Q: The target is GDP-mannose pyrophosphatase from Planctomycetota.

Target sequence: MPEELLLTTSRFKVVRDRFVTSSGVTKNREIVRHPGAVVMVPRLPDGSVCLIRNYRISVNQTLIELPAGTLDPQETPQSQAERELIEETGYRAGTMKFLHAFYLSPGILDERMHLFLATDLVAGEAAREVGEEITNLVVPWTEAIAMIFRGEIQDAKTIASLLYVDRLDSH

Starting minibinder: SNMTLEELMERQQELEDRLMSIVHQLMKDPGNEELQDQVMDVWEMLSIVLGHIVVAQIREAENQ

Predicted complex (target, then binder):
């Protein structure tokens, strides 16, 4: 059954999916559709990673995250990754390498993450949006990994992305 | 951090149910910016719970 568009916002859509249960009952399910996102791992030459401290009103906490942004439908993921990295951290990547795309919880959260490794970084000025409380947090790679298991990094996209890159380093 | 994997999965279900409740309210008032913000708020809360679930799953796998 084709899904029915119920709502479009700048940040998500709501659709209705109609399905038939194994017992033959027709049911509706509302699903939030996300335009997708980029997430960037900015690696410095010494192997350190540039994280950000990002205040999230929804949880009234400053979270430690990788730089990330919601996809604009008119921009390629790579172009957006390059722009978002500068805006949030001030770093310009000499190399922006696509590594992997993944979903965090596709049954209800269909945000498709596009993971990039950003290297050959050149520092510059950030261009954060009004109301954003973001600061850089550059840490050694092993410290970033330890922060995950100490509960200091809590954000799923950040955890998955850091662990993915860590596995590549280890072979 | 101090929640078990089972407790985290129960919290995930609670947040998913809350998200759908907000979505159903939003369908009755689609221009309501406050309800739209609440969708994004729960989305962010789910991201945090999912992060804790990943760590808990890794820890359980290491104990096997």
């Amino acid at each position: 059954m084709p899904e029915e568009l119920l709502l479009t916002t700048s940040r998500f859509k709501v659709v209705r999916d109609r399905f038939v249960t194994s017992s033959g009952v027709t049911k509706n399910r509302e699903i939030v559709r996300h335009p997708g996102a980029v997430v960037m791992v900015p690696r410095l030459p010494d192997g350190s990673v540039c994280l950000i401290r990002n205040y999230r009103i929804s949880v009234n906490q400053t979270l430690i995250e990788l730089p990330a942004g919601t996809l604009d439908p008119q921009e390629t993921p790579q172009s957006q990754a390059e722009r978002e990295l500068i805006e949030e951290t001030g770093y310009r990547a000499g190399t922006m390498k696509f590594l992997h795309a993944f979903y965090l919880s596709p049954g209800i959260l269909d945000e498709r993450m596009h993971l990039f490794l950003a290297t050959d970084l050149v520092a510059g000025e950030a261009a954060r949006e009004v109301g954003e409380e973001i600061t850089n947090l550059v840490v050694p790679w092993t410290e970033a990994i330890a922060m995950i298991f100490r509960g200091e990094i809590q954000d799923a996209k950040t955890i998955a992305s850091l662990l993915y890159v860590d596995r590549l380093d280890s072979h | 951090s101090n929640m078990t994997l089972e407790e985290l999965m129960e919290r995930q279900q609670e947040l998913e149910d809350r998200l759908m409740s907000i979505v159903h309210q939003l369908m009755k008032d689609p221009g309501n910016e406050e309800l739209q913000d609440q969708v994004m708020d729960v989305w962010e809360m789910l991201s945090i719970v999912l992060g804790h679930i990943v760590v808990a799953q890794i820890r359980e796998a290491e104990n096997q």

All structures and effects on binding here are computed predictions, not measurements.

The first mutant changes binder Glu16 to Asp, Glu44 to Ser and Met45 to Ala. What happens?

A: Glu16 rests against target Ile108, Glu44 forms a salt bridge with target Arg56 and a hydrogen bond to Ser58, and Met45 grazes target Ser58 and Val59. Predicted binding is reduced, so the starting design remains the current lead. Asp16 and Ser44 hardly reach the target, and Ala45 makes no steady contact. The lost salt bridge is a plausible cause, though all three side chains are shortened together.

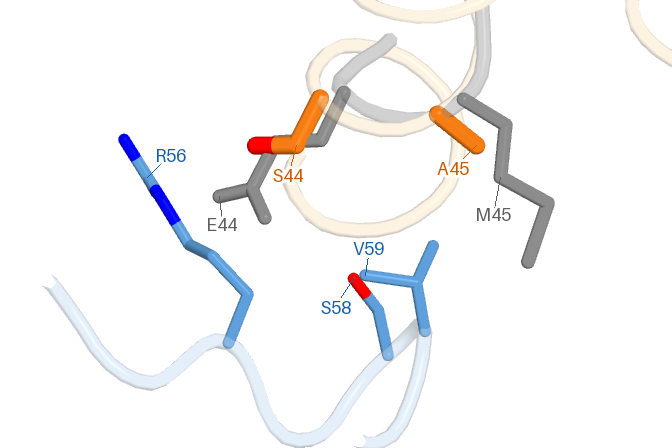
Binder Glu44 to Ser and Met45 to Ala near target Arg56, Ser58 and Val59, with old side chains gray, new ones orange and target residues blue. These views use one predicted model apiece and draw its polar contacts as dashes; the text follows the consensus of the predictions, so the two can differ.

Q: What about Leu26 to Tyr, Gln36 to Trp and Trp43 to Arg?

A: Leu26 touches target Leu7 and Phe12, and Gln36 touches target Thr9 and Phe12. Trp43 lies against target Val32, His34 and Leu109 and hydrogen-bonds to Glu111. The mutant is predicted to weaken binding greatly. Arg43 pairs with target Glu111 and Trp36 leans on target Arg11 and Phe12, but binder Asp37, Val39 and Met40 lose contacts with that Arg11 and Phe12 patch. The new rings may crowd it.

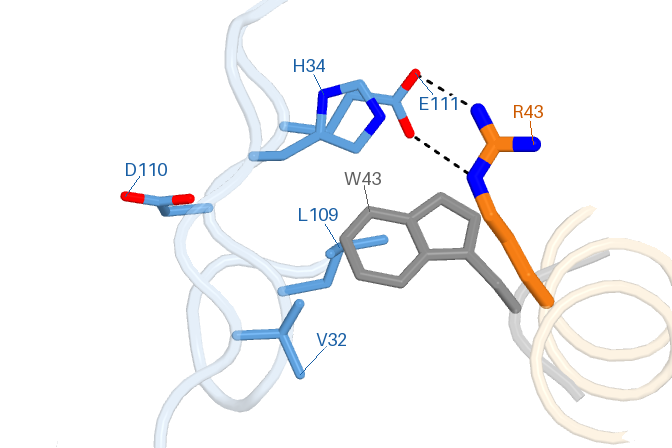
Binder Trp43 to Arg beside target Val32, His34, Leu109 and Glu111.

Q: And His24 to Arg, Glu44 to Thr and His52 to Leu?

A: His24 hydrogen-bonds to target Glu30, Glu44 engages target Arg56 and Ser58, and His52 hydrogen-bonds to target Gln154. This combination is predicted to be harmful. Thr44 merely touches target Ser58, while Arg24 and Leu52 have no steady partners. Losing the polar bonds probably explains it, but their shares cannot be separated.

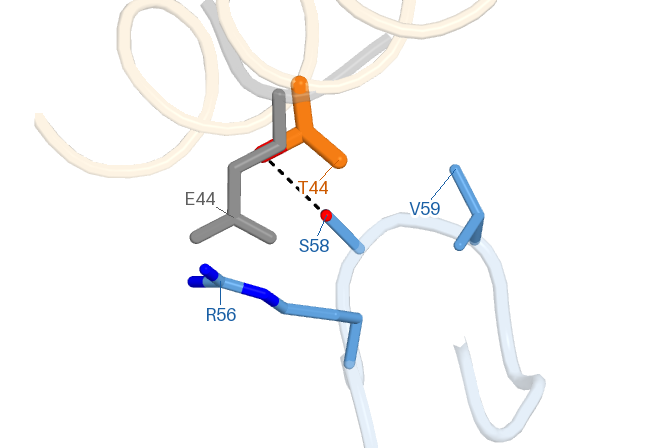
Binder Glu44 to Thr with target Arg56, Ser58 and Val59.

Q: What does Ile48 to Tyr do alone?

A: Ile48, on the binder's second helix, sits against target Val59 and Leu63. Predicted binding is sharply reduced. Tyrosine keeps those neighbors and also reaches target Asp155, which suggests that its long, polar-tipped ring fits poorly where a compact hydrophobic side chain sits well.

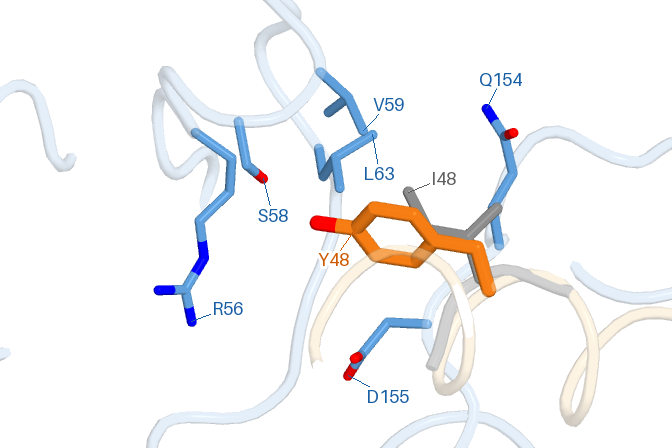
Binder Ile48 to Tyr among target Val59, Leu63 and Asp155.

Q: How do Val23 to Met, Met40 to Leu and His52 to Asn fare?

A: Val23 contacts target Val14, Met40 lies on target Arg11 and Phe12, and His52 bonds to target Gln154. These mutations are predicted to be very harmful. Leu40 keeps the same partners, but Asn52 only brushes target Gln154. Met23 extends to target Glu30, while binder His24 loses its hydrogen bond there and binder Met27 loses target Leu7 and Val14. The longer side chain may disturb its neighbors, adding to the loss at position 52.

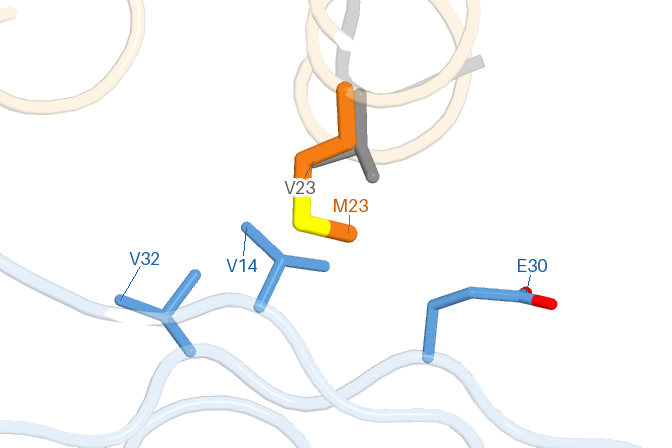
Binder Val23 to Met near target Val14, Glu30 and Val32.

Q: What comes of Val39 to Arg, Glu44 to Ile and Leu50 to His?

A: Val39 touches target Phe12, Glu44 bonds to target Arg56 and Ser58, and Leu50 meets target Ser105. Binding is predicted to weaken greatly. His50 keeps its partner, but Ile44 cannot form a salt bridge, and Arg39 brings a positive charge near target Arg11, which loses its bridge to binder Asp37. Poorer charge matching is a likely reason.

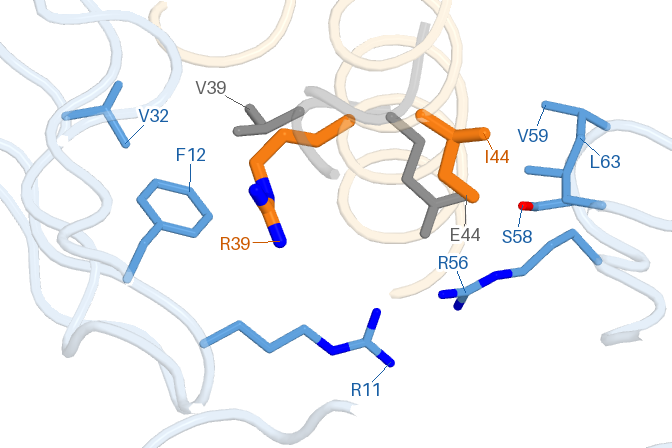
Binder Glu44 to Ile and Val39 to Arg with target Arg11, Phe12, Arg56 and Val59.

Q: Suppose the mutations are Leu50 to Tyr, Val55 to Met and Ile58 to Met?

A: Leu50 meets target Ser105, Val55 skims target Ile148, Phe149 and Ile159, and Ile58 rests on target Phe149. Predicted binding is much reduced. Tyr50 hydrogen-bonds to target Ser105 and both methionines add hydrophobic contact, yet binder Arg59 loses its bond to the backbone of target Phe149. The combined bulk may keep the helix from seating properly.

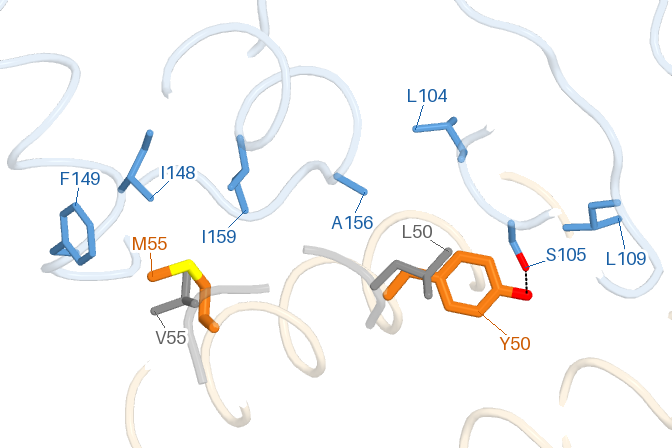
Binder Leu50 to Tyr and Val55 to Met beside target Ser105, Ile148, Phe149 and Ile159.

Q: And Gly51 to Ile?

A: Gly51 lies just within reach of target Gln154, Ala156 and Ile159. The mutation is predicted to be very harmful, and the binder can no longer be placed reliably. Glycine has no side chain, which probably lets the helix approach more closely than isoleucine allows.

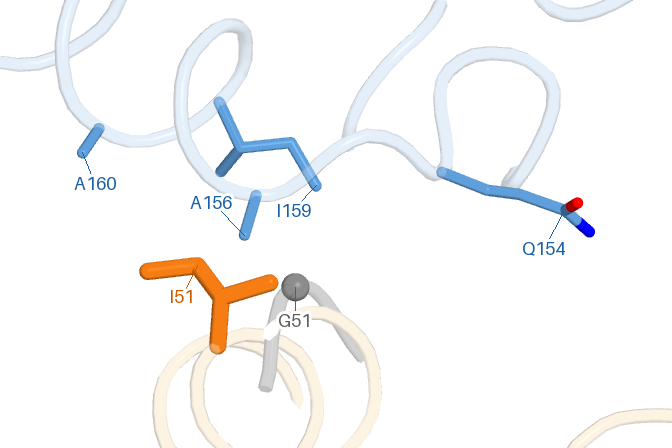
Binder Gly51 to Ile with target Gln154, Ala156 and Ile159.

Q: What about Gln12 to Arg, Gln36 to Glu and Trp43 to Lys?

A: Gln12 grazes target Ser105, Gln36 touches target Thr9 and Phe12, and Trp43 spans target Val32, His34, Leu109 and Glu111. Predicted binding is improved, and this mutant becomes the current lead. Lys43 lies along target Leu109 and forms a salt bridge with Glu111. Glu36 retains target Thr9, Arg12 stays peripheral, and binder Glu16 gains a hydrogen bond to target Ser105. The charge pair may help, but Arg43 makes it too in a mutant that fares badly, so no single mutation can take the credit.

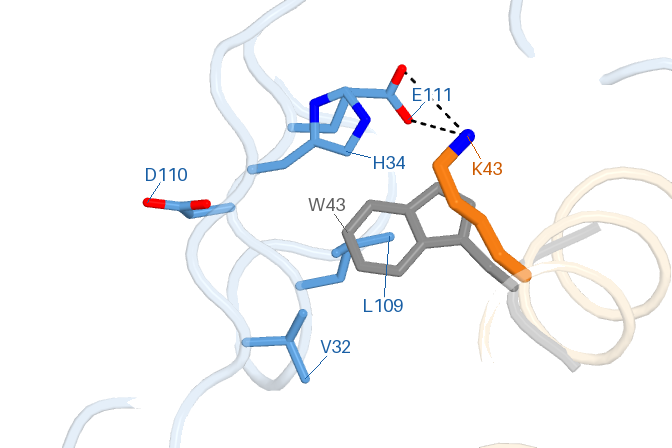
Binder Trp43 to Lys beside target Val32, His34, Leu109 and Glu111.

Q: On that lead, what does Gly51 to Leu do?

A: Gly51 still sits lightly against target Gln154, Ala156 and Ile159. Leucine is predicted to weaken binding severely. As with isoleucine, no dependable bound arrangement emerges, pointing to a lack of room however the side chain branches.

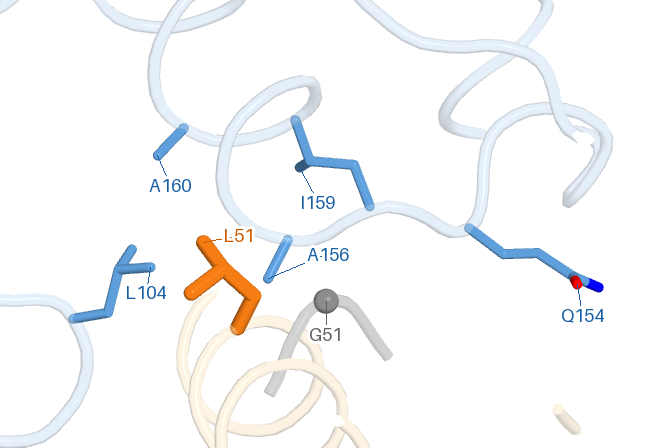
Binder Gly51 to Leu near target Leu104, Gln154, Ala156 and Ile159.

Q: How about Val54 to Ile?

A: Val54 contacts target Ile159. This mutation is predicted to strengthen binding and joins the current lead. Ile54 has the same partner, so its extra carbon probably fills the hydrophobic space there more snugly.

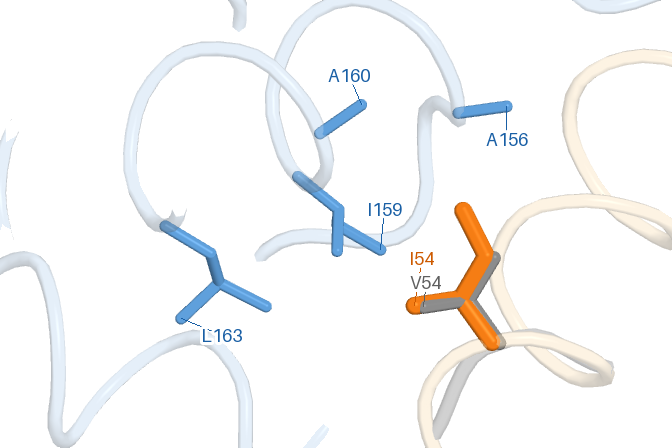
Binder Val54 to Ile with target Ala156, Ile159 and Leu163.

Q: What follows from Ile22 to Thr, Met27 to Leu and Pro30 to Lys?

A: Ile22 has no steady target contact, Met27 now touches target Leu6 and Glu30, and Pro30, in the binder's loop, touches target Leu7. Predicted binding is essentially unchanged, so the current lead stays. Thr22 remains off the interface, Leu27 meets target Leu6, Leu7 and Val14, and Lys30 hydrogen-bonds to the backbone of target Leu6. The new contacts bring no evident net gain.

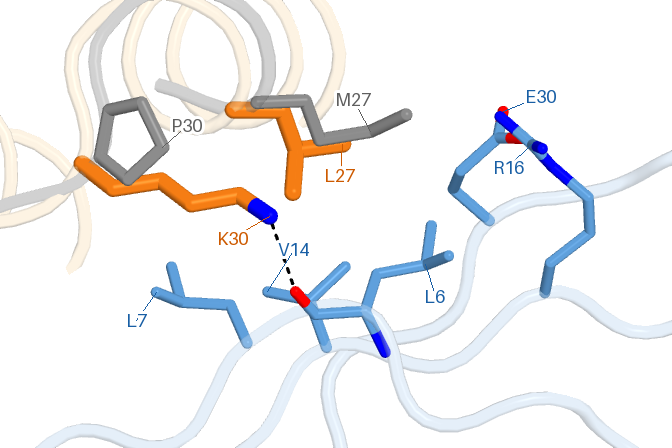
Binder Met27 to Leu and Pro30 to Lys near target Leu6, Leu7, Val14 and Glu30.

Q: And Glu36 to Gln, Met40 to Glu and Val55 to Ile?

A: Glu36 touches target Thr9, Met40 covers target Arg11 and Phe12, and Val55 meets target Phe149. The set is predicted to be harmful. Gln36 keeps its partner and Ile55 adds target Ile148 and Ile159, but Glu40 loses target Phe12, and binder Glu44 comes near the like-charged target Asp155. Uncovering the aromatic ring may be part of the cost.

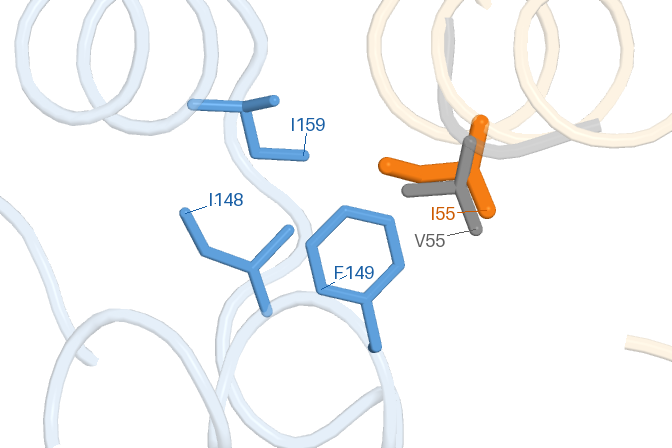
Binder Val55 to Ile among target Ile148, Phe149 and Ile159.

Q: What happens with Arg12 to Tyr, Glu36 to Arg and Asp41 to His?

A: Arg12 has no steady partner, Glu36 touches target Thr9, and Asp41 touches target Ser58. Predicted binding is greatly reduced. Tyr12 hydrogen-bonds to target Ser105, His41 bonds to the backbone of target Ser58, and Arg36 keeps its neighbor, so the contacts do not readily explain the drop. Removing acidic residues from a face that meets target arginines might contribute.

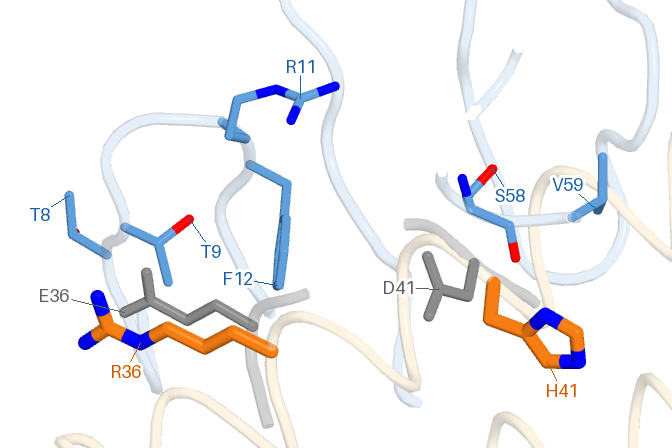
Binder Glu36 to Arg and Asp41 to His with target Thr9, Arg11 and Ser58.

Q: How do Leu19 to Phe, Pro30 to Lys and Ser47 to Gly fare?

A: Leu19 rests on target Ile108 and Pro30 on target Leu7, while Ser47 hydrogen-bonds to target Asp155 and the Ala156 backbone. The mutations are predicted to be helpful, and all three enter the current lead. Phe19 reaches target Val32 as well as Ile108, Lys30 bonds to the backbone of target Leu6, and Gly47 keeps the backbone-to-backbone bond with target Ala156. Binder Lys43 and Leu46 also gain contact with target Ile108, though binder Met20 loses it. A larger ring and a closer-fitting glycine could both help, but neither is tested alone.

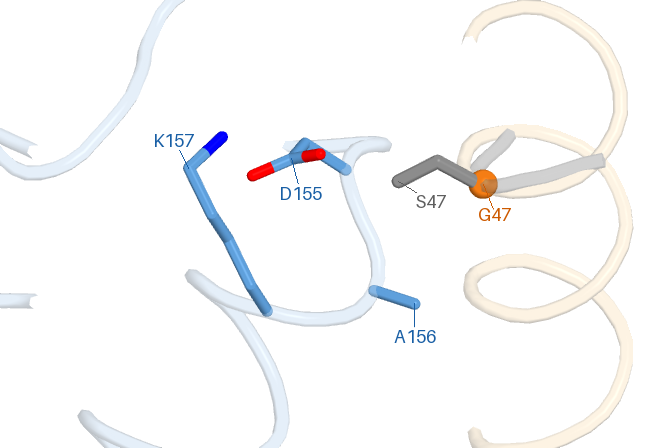
Binder Ser47 to Gly beside target Asp155, Ala156 and Lys157.

Q: What about Met45 to Tyr, Gly51 to Leu and Ile58 to Tyr?

A: Met45 skims target Ser58 and Val59, Gly51 skims target Gln154, Ala156 and Ile159, and Ile58 lies on target Phe149. Binding is predicted to weaken drastically, with no trustworthy placement of the binder. Leu51 is the likeliest cause, since it has that effect by itself.

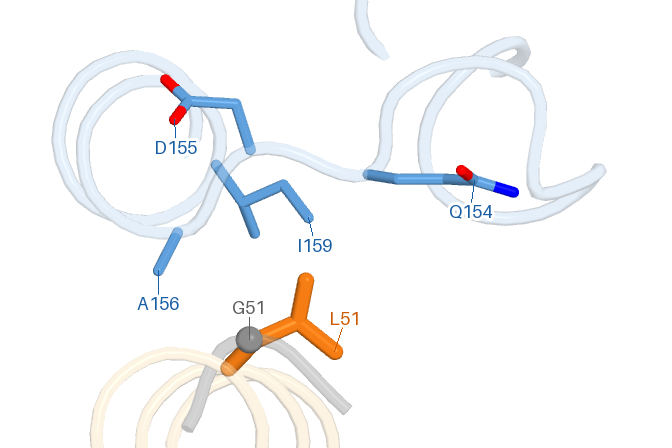
Binder Gly51 to Leu with target Gln154, Asp155, Ala156 and Ile159.

Q: And Met27 to Val?

A: In the current lead, Met27 touches target Leu6. The mutation is predicted to be harmless but offers no clear gain, and it is not kept. Val27 meets target Leu6 and Val14, while binder Lys43 loses target Ile108. Position 27 seems to accept various hydrophobic side chains.

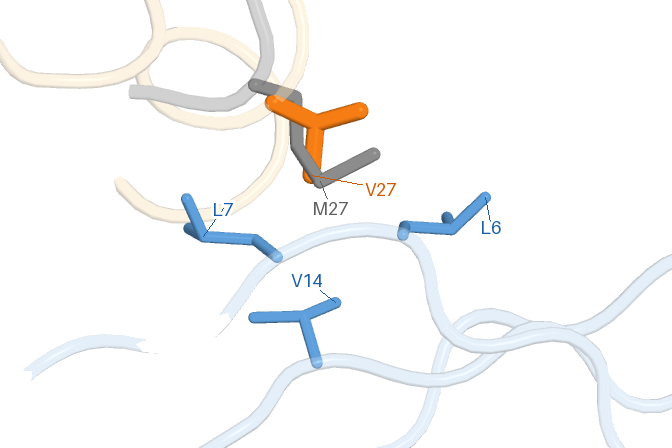
Binder Met27 to Val near target Leu6, Leu7 and Val14.

Q: Which design is best overall?

A: It combines Gln12 to Arg, Leu19 to Phe, Pro30 to Lys, Gln36 to Glu, Trp43 to Lys, Ser47 to Gly and Val54 to Ile. Its predicted binding is greatly improved over the start, and its interface is modelled with confidence.

Final sequence: SNMTLEELMERRQELEDRFMSIVHQLMKDKGNEELEDQVMDVKEMLGIVLGHIIVAQIREAENQ

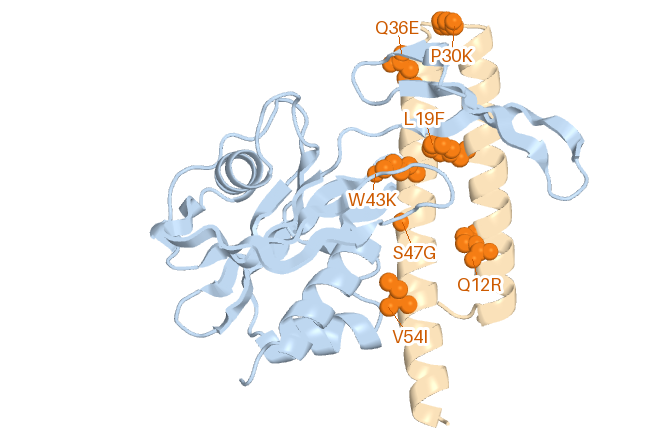
The final complex, with the target pale blue, the binder pale orange and side chains that differ from the start as orange spheres.

Q: What does this target want from a binder?

A: The predictions favor well-sized hydrophobic side chains. On the first helix, Phe19 covers target Val32 and Ile108, Val23 meets target Val14, and Leu26 joins the second helix's Val39 and Met40 around target Phe12. Further along, Ile48 fits target Val59 and Leu63, and Val55 and Ile58 meet target Phe149. Ile54, against target Ile159, is the only gain traced to a single mutation.

They also favor matched polar partners: binder Asp37 with target Arg11, binder Lys43 with target Glu111, binder Glu44 with target Arg56, and binder His52 with target Gln154, although this evidence comes from combined mutations.

The clearest things to avoid are a bulky replacement for binder Gly51 and tyrosine at position 48. Predicted binding also falls in every mutant that replaces Glu44, Leu50 or His52, and in the one that puts binder Arg39 beside target Arg11. Added contacts appear useful only when the close fit and charge pairing survive.